# Designing an antibody for an acidic, greasy patch on ArdA

Some protein surfaces ask a binder to do two jobs at once. The site here, on the antirestriction protein ArdA from Bacillota, mixes acidic side chains with exposed aromatic rings, prolines and aliphatic residues. Acids call for positive charge, while greasy surface calls for side chains that can bury themselves against it. An antibody must decide where to offer each. ArdA proteins are known as DNA mimics that block restriction enzymes. Every structure and every effect of a sequence change described below was inferred by computer modelling, not measured.

Target, ArdA (possibly one domain of it): MRVRLRNNYDDSYSITVTLPVRPTELYDILDRLGTDNKWDNAYINIEDEYIPEAMREGGFYDDIFKLNILAQRIEELSPSGKAGFTAVLQEHEDFNLDDILLVTYSMDAYPIYPCSSYAELGEIVIENDMIAEVENCPDELTKYLDKEAIGRLAAERSGGIFTGGYYCEVADYEPPDMEISIGKPPRNEFRLLVGNDEKTAQWTTLPLH

Starting antibody, heavy and light variable domains: VH: EVQLLESGGDLIQPGGSLRLSCAASGVTFKRRDFSWVRQAPGKGLEWVSIIDYEGAFSYADSVKGRFTISRDNSKNTLYLQMHSLRAEDTAVYYCARHFYYSYMNVWGKGTTVTVSS VL: DIVMTQSPSFLSASVGDRVTITCRASQGKRRRRAWYQQKPGKAPKLLIQALKFLKSGVPSRFSGSGSGTEFTLTISSLQPEDFATYYCQQKYSNRITFGQGTKVEIK

Here is the predicted structure of the unmutated complex.
């Protein structure tokens, strides 16, 4: 995930960073931007292969910490998990950053497998008797079945989509019933980066897994 | 992250009855099939029963006539009513969500049933 | 009635070894087939569905194959976290059958 940050009050200067990064690097970015260690003065553009470009800009402070965790979550997804994540987001353009983060915790609950075409899906369906019409078909006749037609039928029933070389059955996606607690420093930790007279809060990290 | 949670396992005498429950959270319940799968101490997995999203059901021969699977879609809850319990029914009982006919992709943590004098 | 037989029932291997577990059905072809991993004290976990397709989050060292009444799970390079019991599964009509399990121990 590449993130371009600029000062809201000075758009002539920007910093591009590749997330995820260590928390200390986030503090260093704030200092270099001249935002007076207040991320709410920064404008954020996101470039990522797996996240829609229409993802919300601004809001800044909470978004950068959540984005850093999200970048780590995406990096830890398997190739099939990344495909499923993208497939969910393609079907839910109204998701906010919290919704998107929840998706990264859910991909192991959905059928996602290597498959790039309706004909390939039909072959899988035939080999595994995945629809009743095939299960009831005599074995000697199955080689004459129209693989693409069967793949399209199976896709219509499952509502899955092809993305990233995978068939992703995520049409029934529901966010997990979990509370995401994103550990972020209190605003006074930014003062620790600028001065040393306040040490009242600690960085809290979200447990991964 | 528990998405299926079983309850109702207990210590019971032979011939007794128990009702197991499986509460679904964070997963689609309606339009999905569910199974009960049990595992006796130190033994392998044994499928017990399935109920499809339309309410049709099937049982393993070992429990047929003694166990009843049911579902309540309004409560997102699966049930296993067990009667005439025997020592060989002693096991951890898992509920599992199917997707696509046969693959159990979401499992609960299990609930323990012990049938002993 | 369909009987599912796994071989071996027990396997001891070193980290980095190639491991193959075989499952045979007593009858039939083209069965809805899956492989499950179970670690001690945990619920089973789906590894492979539809004969050869890895579930999301499963490492690529796991693979499935098969034809006829026989299908296999292969671990190309055994890792310490692969210590577990593995079960094959098949569904025919509305009845589900598991293999007896293969316990894999790492030495």
């Amino acid at each position: 995930m590449r993130v371009r940050l600029r000062n809201n009050y000075d758009d002539s200067y920007s910093i591009t960073v590749t997330l995820p990064v260590r928390p200390t690097e986030l503090y260093d970015i704030l200092d270099r931007l001249g935002t007076d260690n207040k991320w709410d003065n920064a404008y954020i553009n996101i470039e990522d292969e797996y996240i829609p470009e229409a993802m919300r800009e601004g809001g800044f402070y909470d978004d950068i910490f959540k984005l850093n965790i999200l970048a780590q979550r995406i990096e830890e997804l398997s190739p099939s998990g990344k495909a499923g994540f993208t497939a969910v987001l393609q079907e839910h353009e109204d998701f906010n950053l919290d919704d998107i983060l929840l998706v990264t915790y859910s991909m192991d609950a959905y059928p996602i497998y290597p498959c790039s075409s309706y004909a390939e899906l039909g072959e899988i369906v035939i080999e595994n008797d995945m629809i009743a019409e095939v299960e009831n078909c005599p074995d000697e006749l199955t080689k004459y079945l129209d693989k693409e037609a069967i793949g399209r039928l199976a896709a219509e029933r499952s509502g899955g989509i092809f993305t990233g070389g995978y068939y992703c059955e995520v049409a029934d996606y529901e966010p997990p019933d979990m509370e995401i607690s994103i550990g972020k420093p209190p605003r006074n930790e930014f003062r620790l980066l600028v001065g040393n007279d306040e040490k009242t809060a600690q960085w809290t990290t979200l447990p991964l897994h | 992250e528990v998405q299926l949670l079983e309850s109702g396992g207990d210590l019971i005498q032979p011939g007794g009855s128990l009702r197991l429950s499986c509460a679904a959270s964070g997963v689609t319940f309606k339009r999905r099939d569910f199974s009960w799968v049990r595992q006796a101490p130190g033994k392998g997995l044994e499928w017990v029963s399935i109920i499809d999203y339309e309410g049709a059901f099937s049982y393993a021969d070992s429990v047929k006539g003694r166990f009843t699977i049911s579902r309540d879609n309004s409560k997102n809850t699966l049930y296993l009513q067990m009667h005439s319990l025997r020592a060989e029914d002693t096991a951890v009982y898992y509920c599992a969500r199917h997707f696509y006919y046969s693959y159990m992709n979401v499992w609960g943590k299990g609930t323990t049933v012990t049938v002993s004098s | 009635d369909i009987v599912m037989t796994q071989s071996p029932s027990f396997l001891s291997a070193s980290v980095g070894d190639r491991v193959t577990i075989t499952c045979r059905a007593s009858q039939g072809k083209r069965r809805r087939r899956a492989w499950y991993q179970q670690k001690p004290g945990k619920a089973p976990k789906l590894l492979i569905q539809a004969l050869k397709f890895l579930k999301s989050g499963v490492p690529s060292r796991f693979s499935g194959s098969g034809s006829g009444t026989e299908f296999t799970l292969t671990i190309s390079s055994l890792q310490p976290e692969d210590f577990a019991t593995y079960y094959c599964q098949q569904k025919y009509s509305n009845r589900i059958t598991f293999g007896q399990g293969t316990k894999v121990e790492i030495k």

Residues are numbered sequentially along each chain, not by an antibody scheme. In the starting model, the heavy chain's third loop (CDR-H3) lay over target P111, M130 and S158. Light-chain arginines in CDR-L1 faced target D129, E135 and D139, and CDR-L2 rested near target Y113, P114 and I124. Each mutant below was built on the baseline, meaning the best design up to that point.

1. As a variant of the baseline, heavy Y101Q was predicted to be a weaker binder of the target. Y101 sits in CDR-H3, where its ring packed against target M130 and its side chain hydrogen-bonded to that residue's backbone. The glutamine could not be placed with confidence, so its new contacts are unknown. A likely reason for the drop is that glutamine is polar and has no aromatic ring to set against methionine. The baseline stayed as it was.

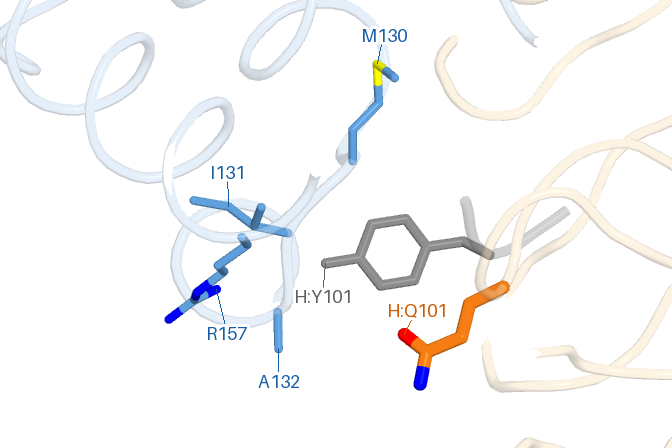
Heavy Y101Q laid onto the earlier design's pose, with the old side chain gray, the new one orange and target residues M130, I131, A132 and R157 blue. Dashes in these pictures mark polar contacts in a single prediction; some don't hold up in repeat predictions, and the text doesn't count them.

2. The next mutant carried two light-chain substitutions, F53P in CDR-L2 and S93T in CDR-L3. Toward the target, it was predicted to be the weaker binder. F53 had packed on target Y113, P114 and I124, while the backbone of S93 hydrogen-bonded to target E135. Neither new residue was confidently positioned. Proline is smaller than phenylalanine and lacks its ring, which may have cost greasy contact, but the pair was never separated. The baseline was kept.

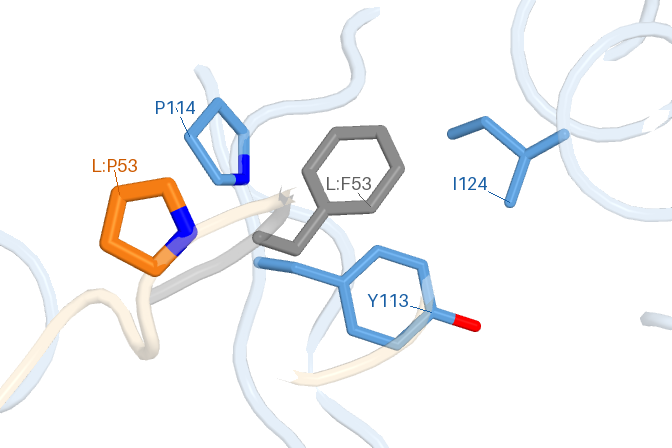
Light F53P laid onto the earlier design's pose, near target residues Y113, P114 and I124.

3. F99N on the heavy chain: predicted binding down versus the baseline. F99, in CDR-H3, had packed on target P111. The model gave no reliable placement for the asparagine that replaced it. Swapping a large hydrophobic ring for a small polar side chain probably removed a good partner for proline. The baseline did not change.

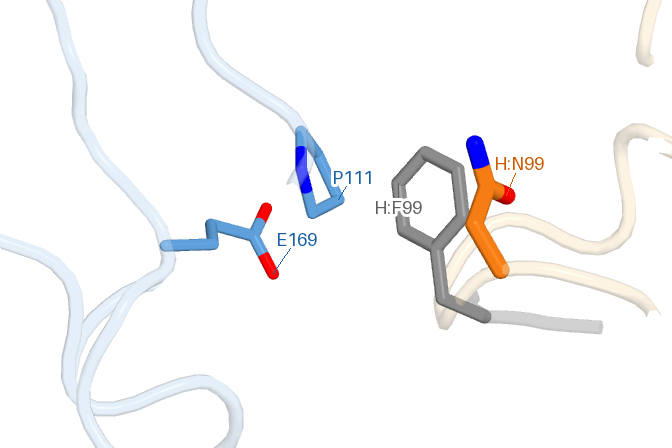
Heavy F99N, with target residues P111 and E169.

4. With heavy R32N and light R30N installed together, the binder was expected to prove inferior to the baseline. Heavy R32, in CDR-H1, had formed a salt bridge with target D172. Light R30, in CDR-L1, had bridged target D129 and D139, hydrogen-bonded to the backbone of I126, and packed on E127 and T142. The asparagines' positions were too uncertain to read. Asparagine carries no charge, so neither could replace a salt bridge, a plausible cause of the loss. How much each site contributed was left open, and the baseline stood.

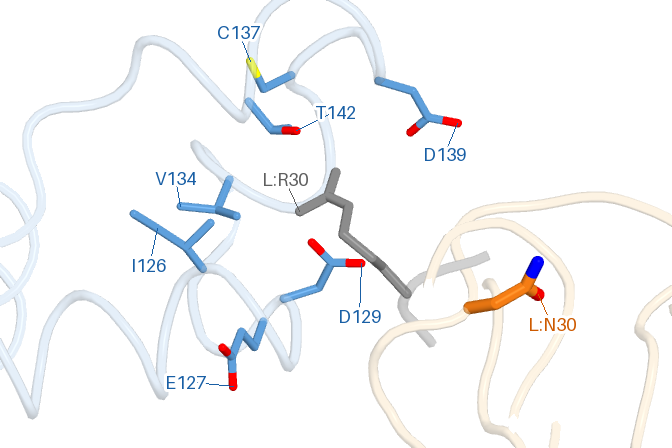
Light R30N, with target residues I126, E127, D129, V134, C137, D139 and T142.

5. If heavy T28K were tested, it should come out behind the baseline, according to the prediction. T28 sits in CDR-H1, and its side chain had hydrogen-bonded to the backbone of target D172. Lysine might have seemed a natural neighbor for that acid, yet the modelled binding fell. Since the lysine was not confidently placed, the contacts offer no explanation. The baseline carried on unchanged.

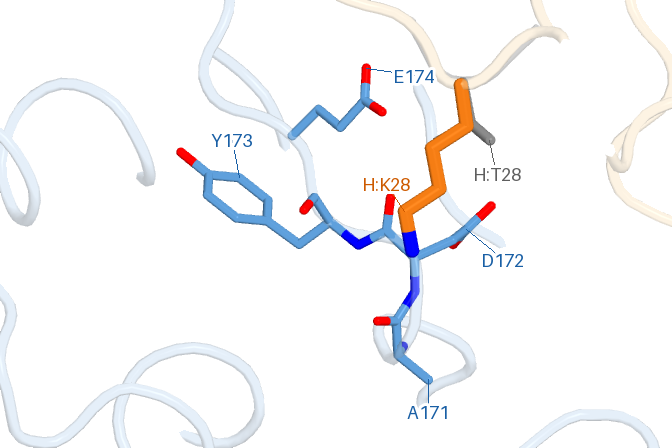
Heavy T28K laid onto the earlier design's pose, near target residues A171, D172, Y173 and E174.

6. As a variant of the baseline, the light-chain double mutant R33N plus F53Y was predicted to be a weaker binder of the target. R33, in CDR-L1, had only light contact with target N128, whereas F53 in CDR-L2 packed on Y113, P114 and I124. Neither replacement had a trustworthy pose. Tyrosine keeps the ring and adds a polar hydroxyl, so lost aromaticity cannot be the reason here. With two changes made at once, the fault could lie with either. The baseline remained.

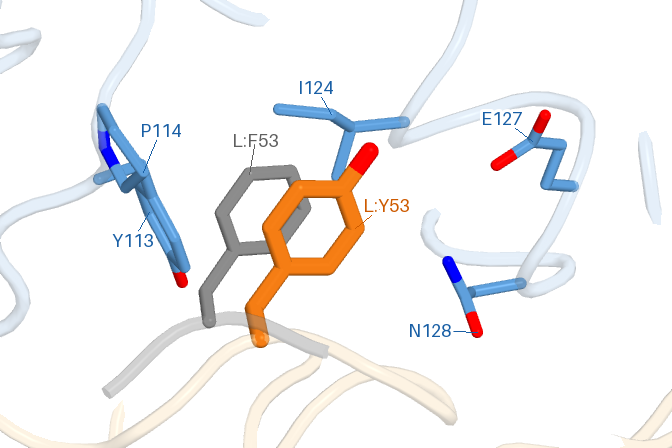
Light F53Y, with target residues Y113, P114, I124, E127 and N128.

7. The light Y92R mutant was built from the same baseline. Toward the target, it was predicted to be the stronger binder. Y92, in CDR-L3, had made only marginal contact with target E135. The arginine formed a salt bridge with target D129 and packed on E135. Placing a positive charge between two acids probably helped. Nearby, light R30 exchanged its contacts with target I126 and E127 for hydrogen bonds to the backbones of V134 and C137. Y92R became part of the baseline.

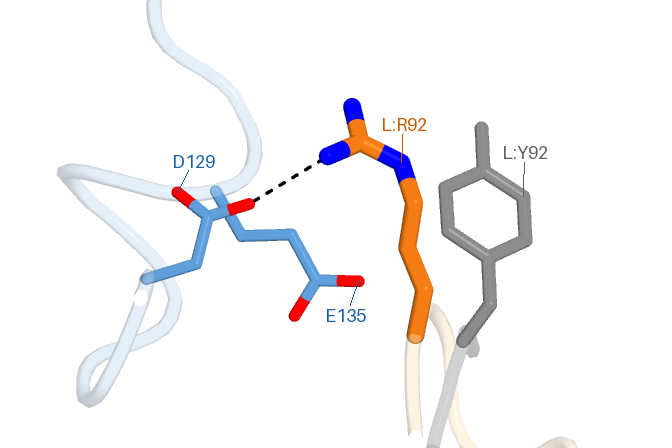
Light Y92R, with target residues D129 and E135.

8. Y103N on the heavy chain: predicted binding up versus the baseline. Y103, in CDR-H3, had packed on target M130, and the asparagine made no steady contact with the target at all. Elsewhere, light R30 regained its hydrogen bond to the backbone of target I126, but heavy T28, R97 and Y101 each lost a contact. On balance the contacts do not account for the gain. They do suggest that this position can do without its ring. Y103N joined the baseline.

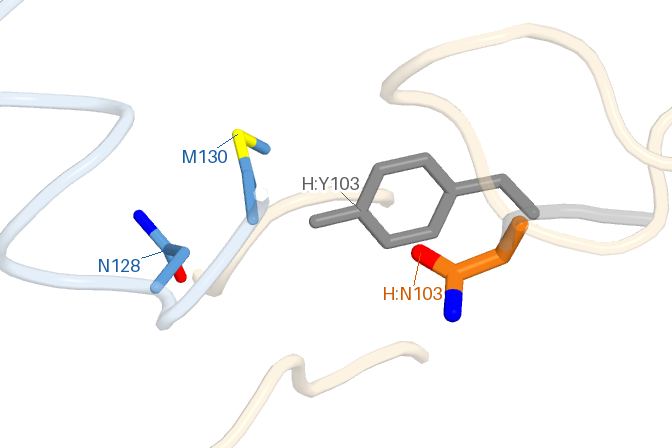
Heavy Y103N, with target residues N128 and M130.

9. With light L54K installed, the binder was expected to prove inferior to the new baseline. L54, in CDR-L2, had sat at the margin of the interface, close to target I112, and the lysine found no lasting partner. Light R30 again lost its hydrogen bond to the backbone of I126, while heavy R97 gained one to the backbone of A109. These small shifts do not clearly explain the result. The substitution was dropped.

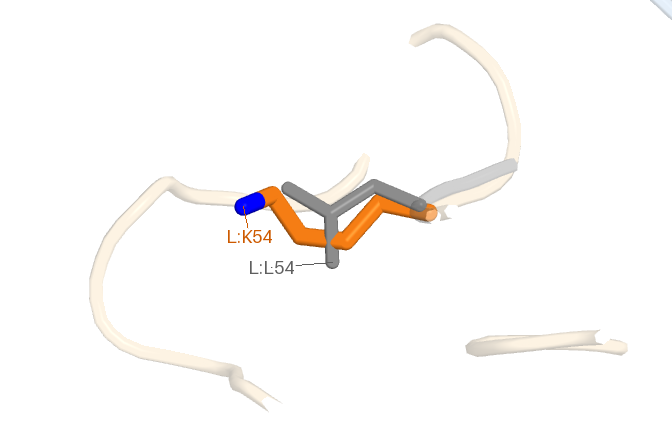
Light L54K, with no target residue close enough to be drawn.

10. If light R30Y were tested, it should come out behind the baseline, the model predicted. In CDR-L1, R30 now held salt bridges to target D129 and D139 and hydrogen bonds to the backbones of I126, V134 and C137. The tyrosine kept none of these and merely packed on target E127. An uncharged ring cannot pair with acids as arginine does, which probably explains the loss and agrees with the earlier double mutant containing R30N. Arginine stayed.

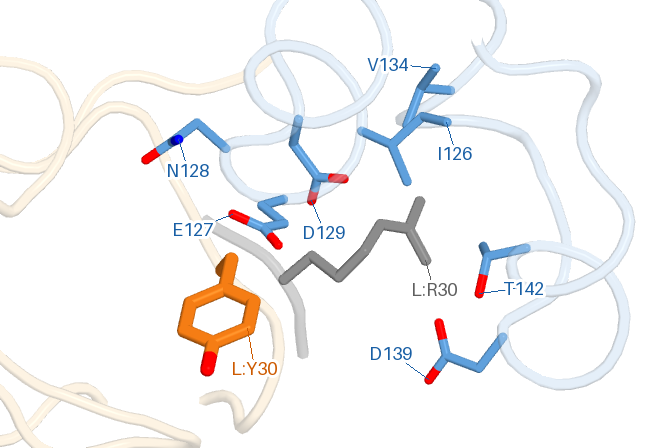
Light R30Y, with target residues I126, E127, N128, D129, V134, D139 and T142.

11. As a variant of the baseline, light R31N was predicted to be about as effective a binder of the target. R31, next along CDR-L1, had only brushed target E127, N128 and D129, and the asparagine still touched N128 and D129 lightly. With so little contact to lose, removing the charge probably mattered little. Being no better, the mutant was not carried forward.

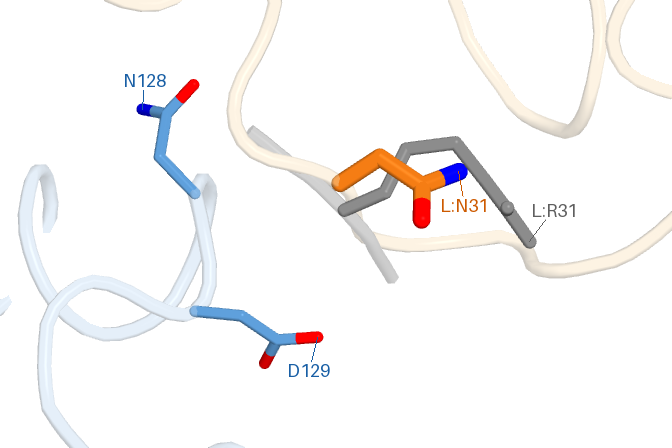
Light R31N, with target residues N128 and D129.

12. Another mutant paired heavy Y101F in CDR-H3 with light L51Y in CDR-L2. Toward the target, it was predicted to be the stronger binder. Heavy Y101 had packed on target M130, I131, A154 and S158, with a side-chain hydrogen bond to the backbone of A154. Phenylalanine gave up that bond but packed on Y113, L121, V125, M130, A154, S158 and Y167. Light L51 had made slight contact with E127 and N128, while its tyrosine replacement hydrogen-bonded to E127 and packed on it. More buried ring and a new polar contact both seem favorable, though nothing separates their shares. Both substitutions entered the baseline.

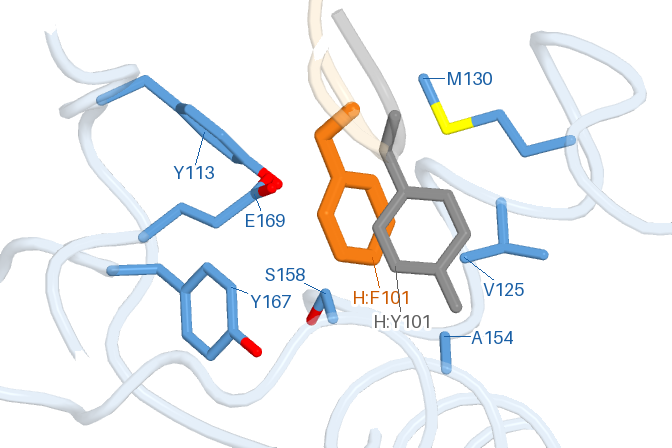
Heavy Y101F, with target residues Y113, V125, M130, A154, S158, Y167 and E169.

13. R31V plus R33L on the light chain: predicted binding roughly flat versus the baseline. In CDR-L1, valine kept the same light contacts with target E127, N128 and D129 that R31 had made. Leucine at 33 lost the arginine side chain's hydrogen bond to the backbone of E127 and held no steady contact. That bond may therefore be worth little by itself, unless the valine offset its loss. The baseline was retained.

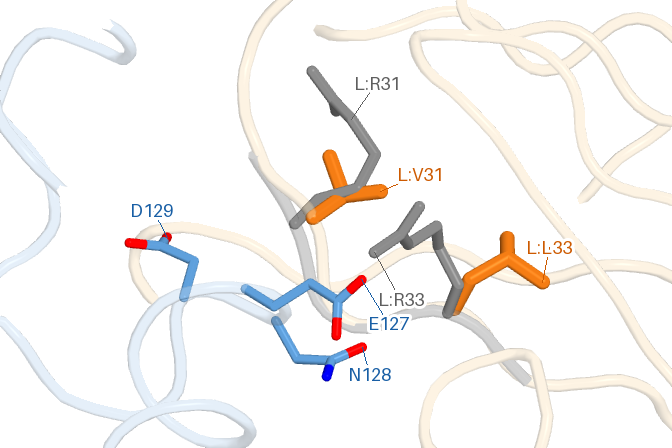
Light R31V and R33L, with target residues E127, N128 and D129.

14. With light R33N installed alone, the binder was expected to prove far inferior to the baseline. The asparagine lost the same hydrogen bond to the backbone of target E127 that leucine had lost, so that bond cannot by itself explain so large a fall. Contacts also slipped in CDR-H3, where heavy F99 and Y100 let go of target E169 and F101 no longer packed on L121. Why asparagine should do this is unclear. The result does make R33N a possible culprit in the earlier pairing with F53Y. The baseline held.

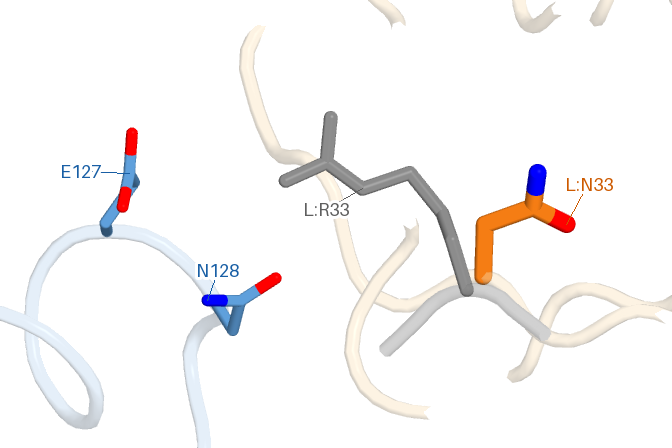
Light R33N, with target residues E127 and N128.

15. If heavy F99T and Y100F were tested together, the mutant should come out behind the baseline, by the model's prediction. Both residues sit in CDR-H3. F99 had packed on target Y110, P111 and E169, and threonine kept only P111. F100 preserved every contact Y100 had made, with I131, A154, R157, S158 and E169. The smaller, ringless threonine is thus the likelier source of the loss, though the pair was not split. The baseline was left unchanged.

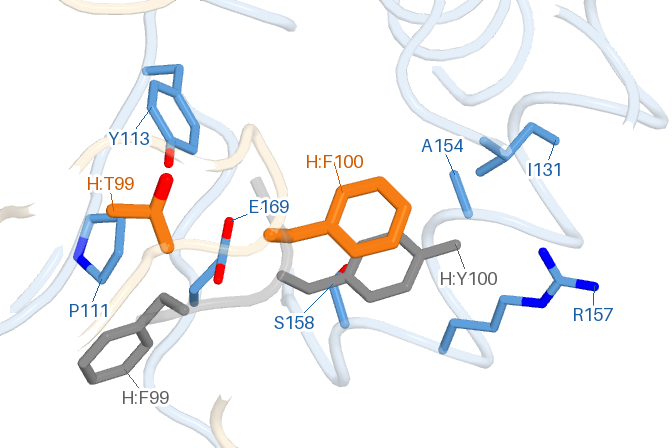
Heavy F99T and Y100F, with target residues P111, Y113, I131, A154, R157, S158 and E169.

The best design overall was therefore the one reached with heavy Y101F and light L51Y, which also carried light Y92R and heavy Y103N. Its predicted binding was far stronger than that of the starting antibody, and its modelled interface was held with moderate confidence.

Final antibody, heavy and light variable domains: VH: EVQLLESGGDLIQPGGSLRLSCAASGVTFKRRDFSWVRQAPGKGLEWVSIIDYEGAFSYADSVKGRFTISRDNSKNTLYLQMHSLRAEDTAVYYCARHFYFSNMNVWGKGTTVTVSS VL: DIVMTQSPSFLSASVGDRVTITCRASQGKRRRRAWYQQKPGKAPKLLIQAYKFLKSGVPSRFSGSGSGTEFTLTISSLQPEDFATYYCQQKRSNRITFGQGTKVEIK

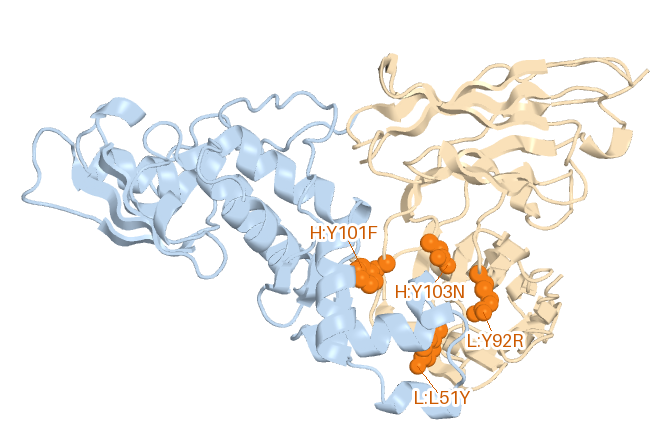
The whole final complex, with the target pale blue, the binder pale orange and the side chains that differ from the start shown as orange spheres.

What did this target want from a binder? On the heavy chain, the predictions favored aromatic residues at the tip of CDR-H3. Phenylalanine at 99 outdid asparagine, and also threonine in a paired test. Position 101 fared badly with glutamine and well with phenylalanine, though that gain was shared with light L51Y. Position 103 did not need its tyrosine. In CDR-H1, threonine at 28 was favored over lysine, a reminder that nearby acids do not make every added positive charge useful. Heavy R32 met target D172 and is worth keeping, but it was only tested alongside a change at light R30.

On the light chain, the predictions favored arginine at 30 and 92, facing target D129 and its acidic neighbors. Position 31 seemed tolerant. Position 33 is best kept away from asparagine, although leucine was accepted alongside R31V. In CDR-L2, phenylalanine at 53 suited the patch formed by target Y113, P114 and I124, but both replacements there came with a second change. Tyrosine at 51 looked promising beside target E127, and lysine at 54 was best avoided. In short, the predictions favor rings against the greasy surface, arginines where they can reach the acids, and caution about adding charge anywhere else.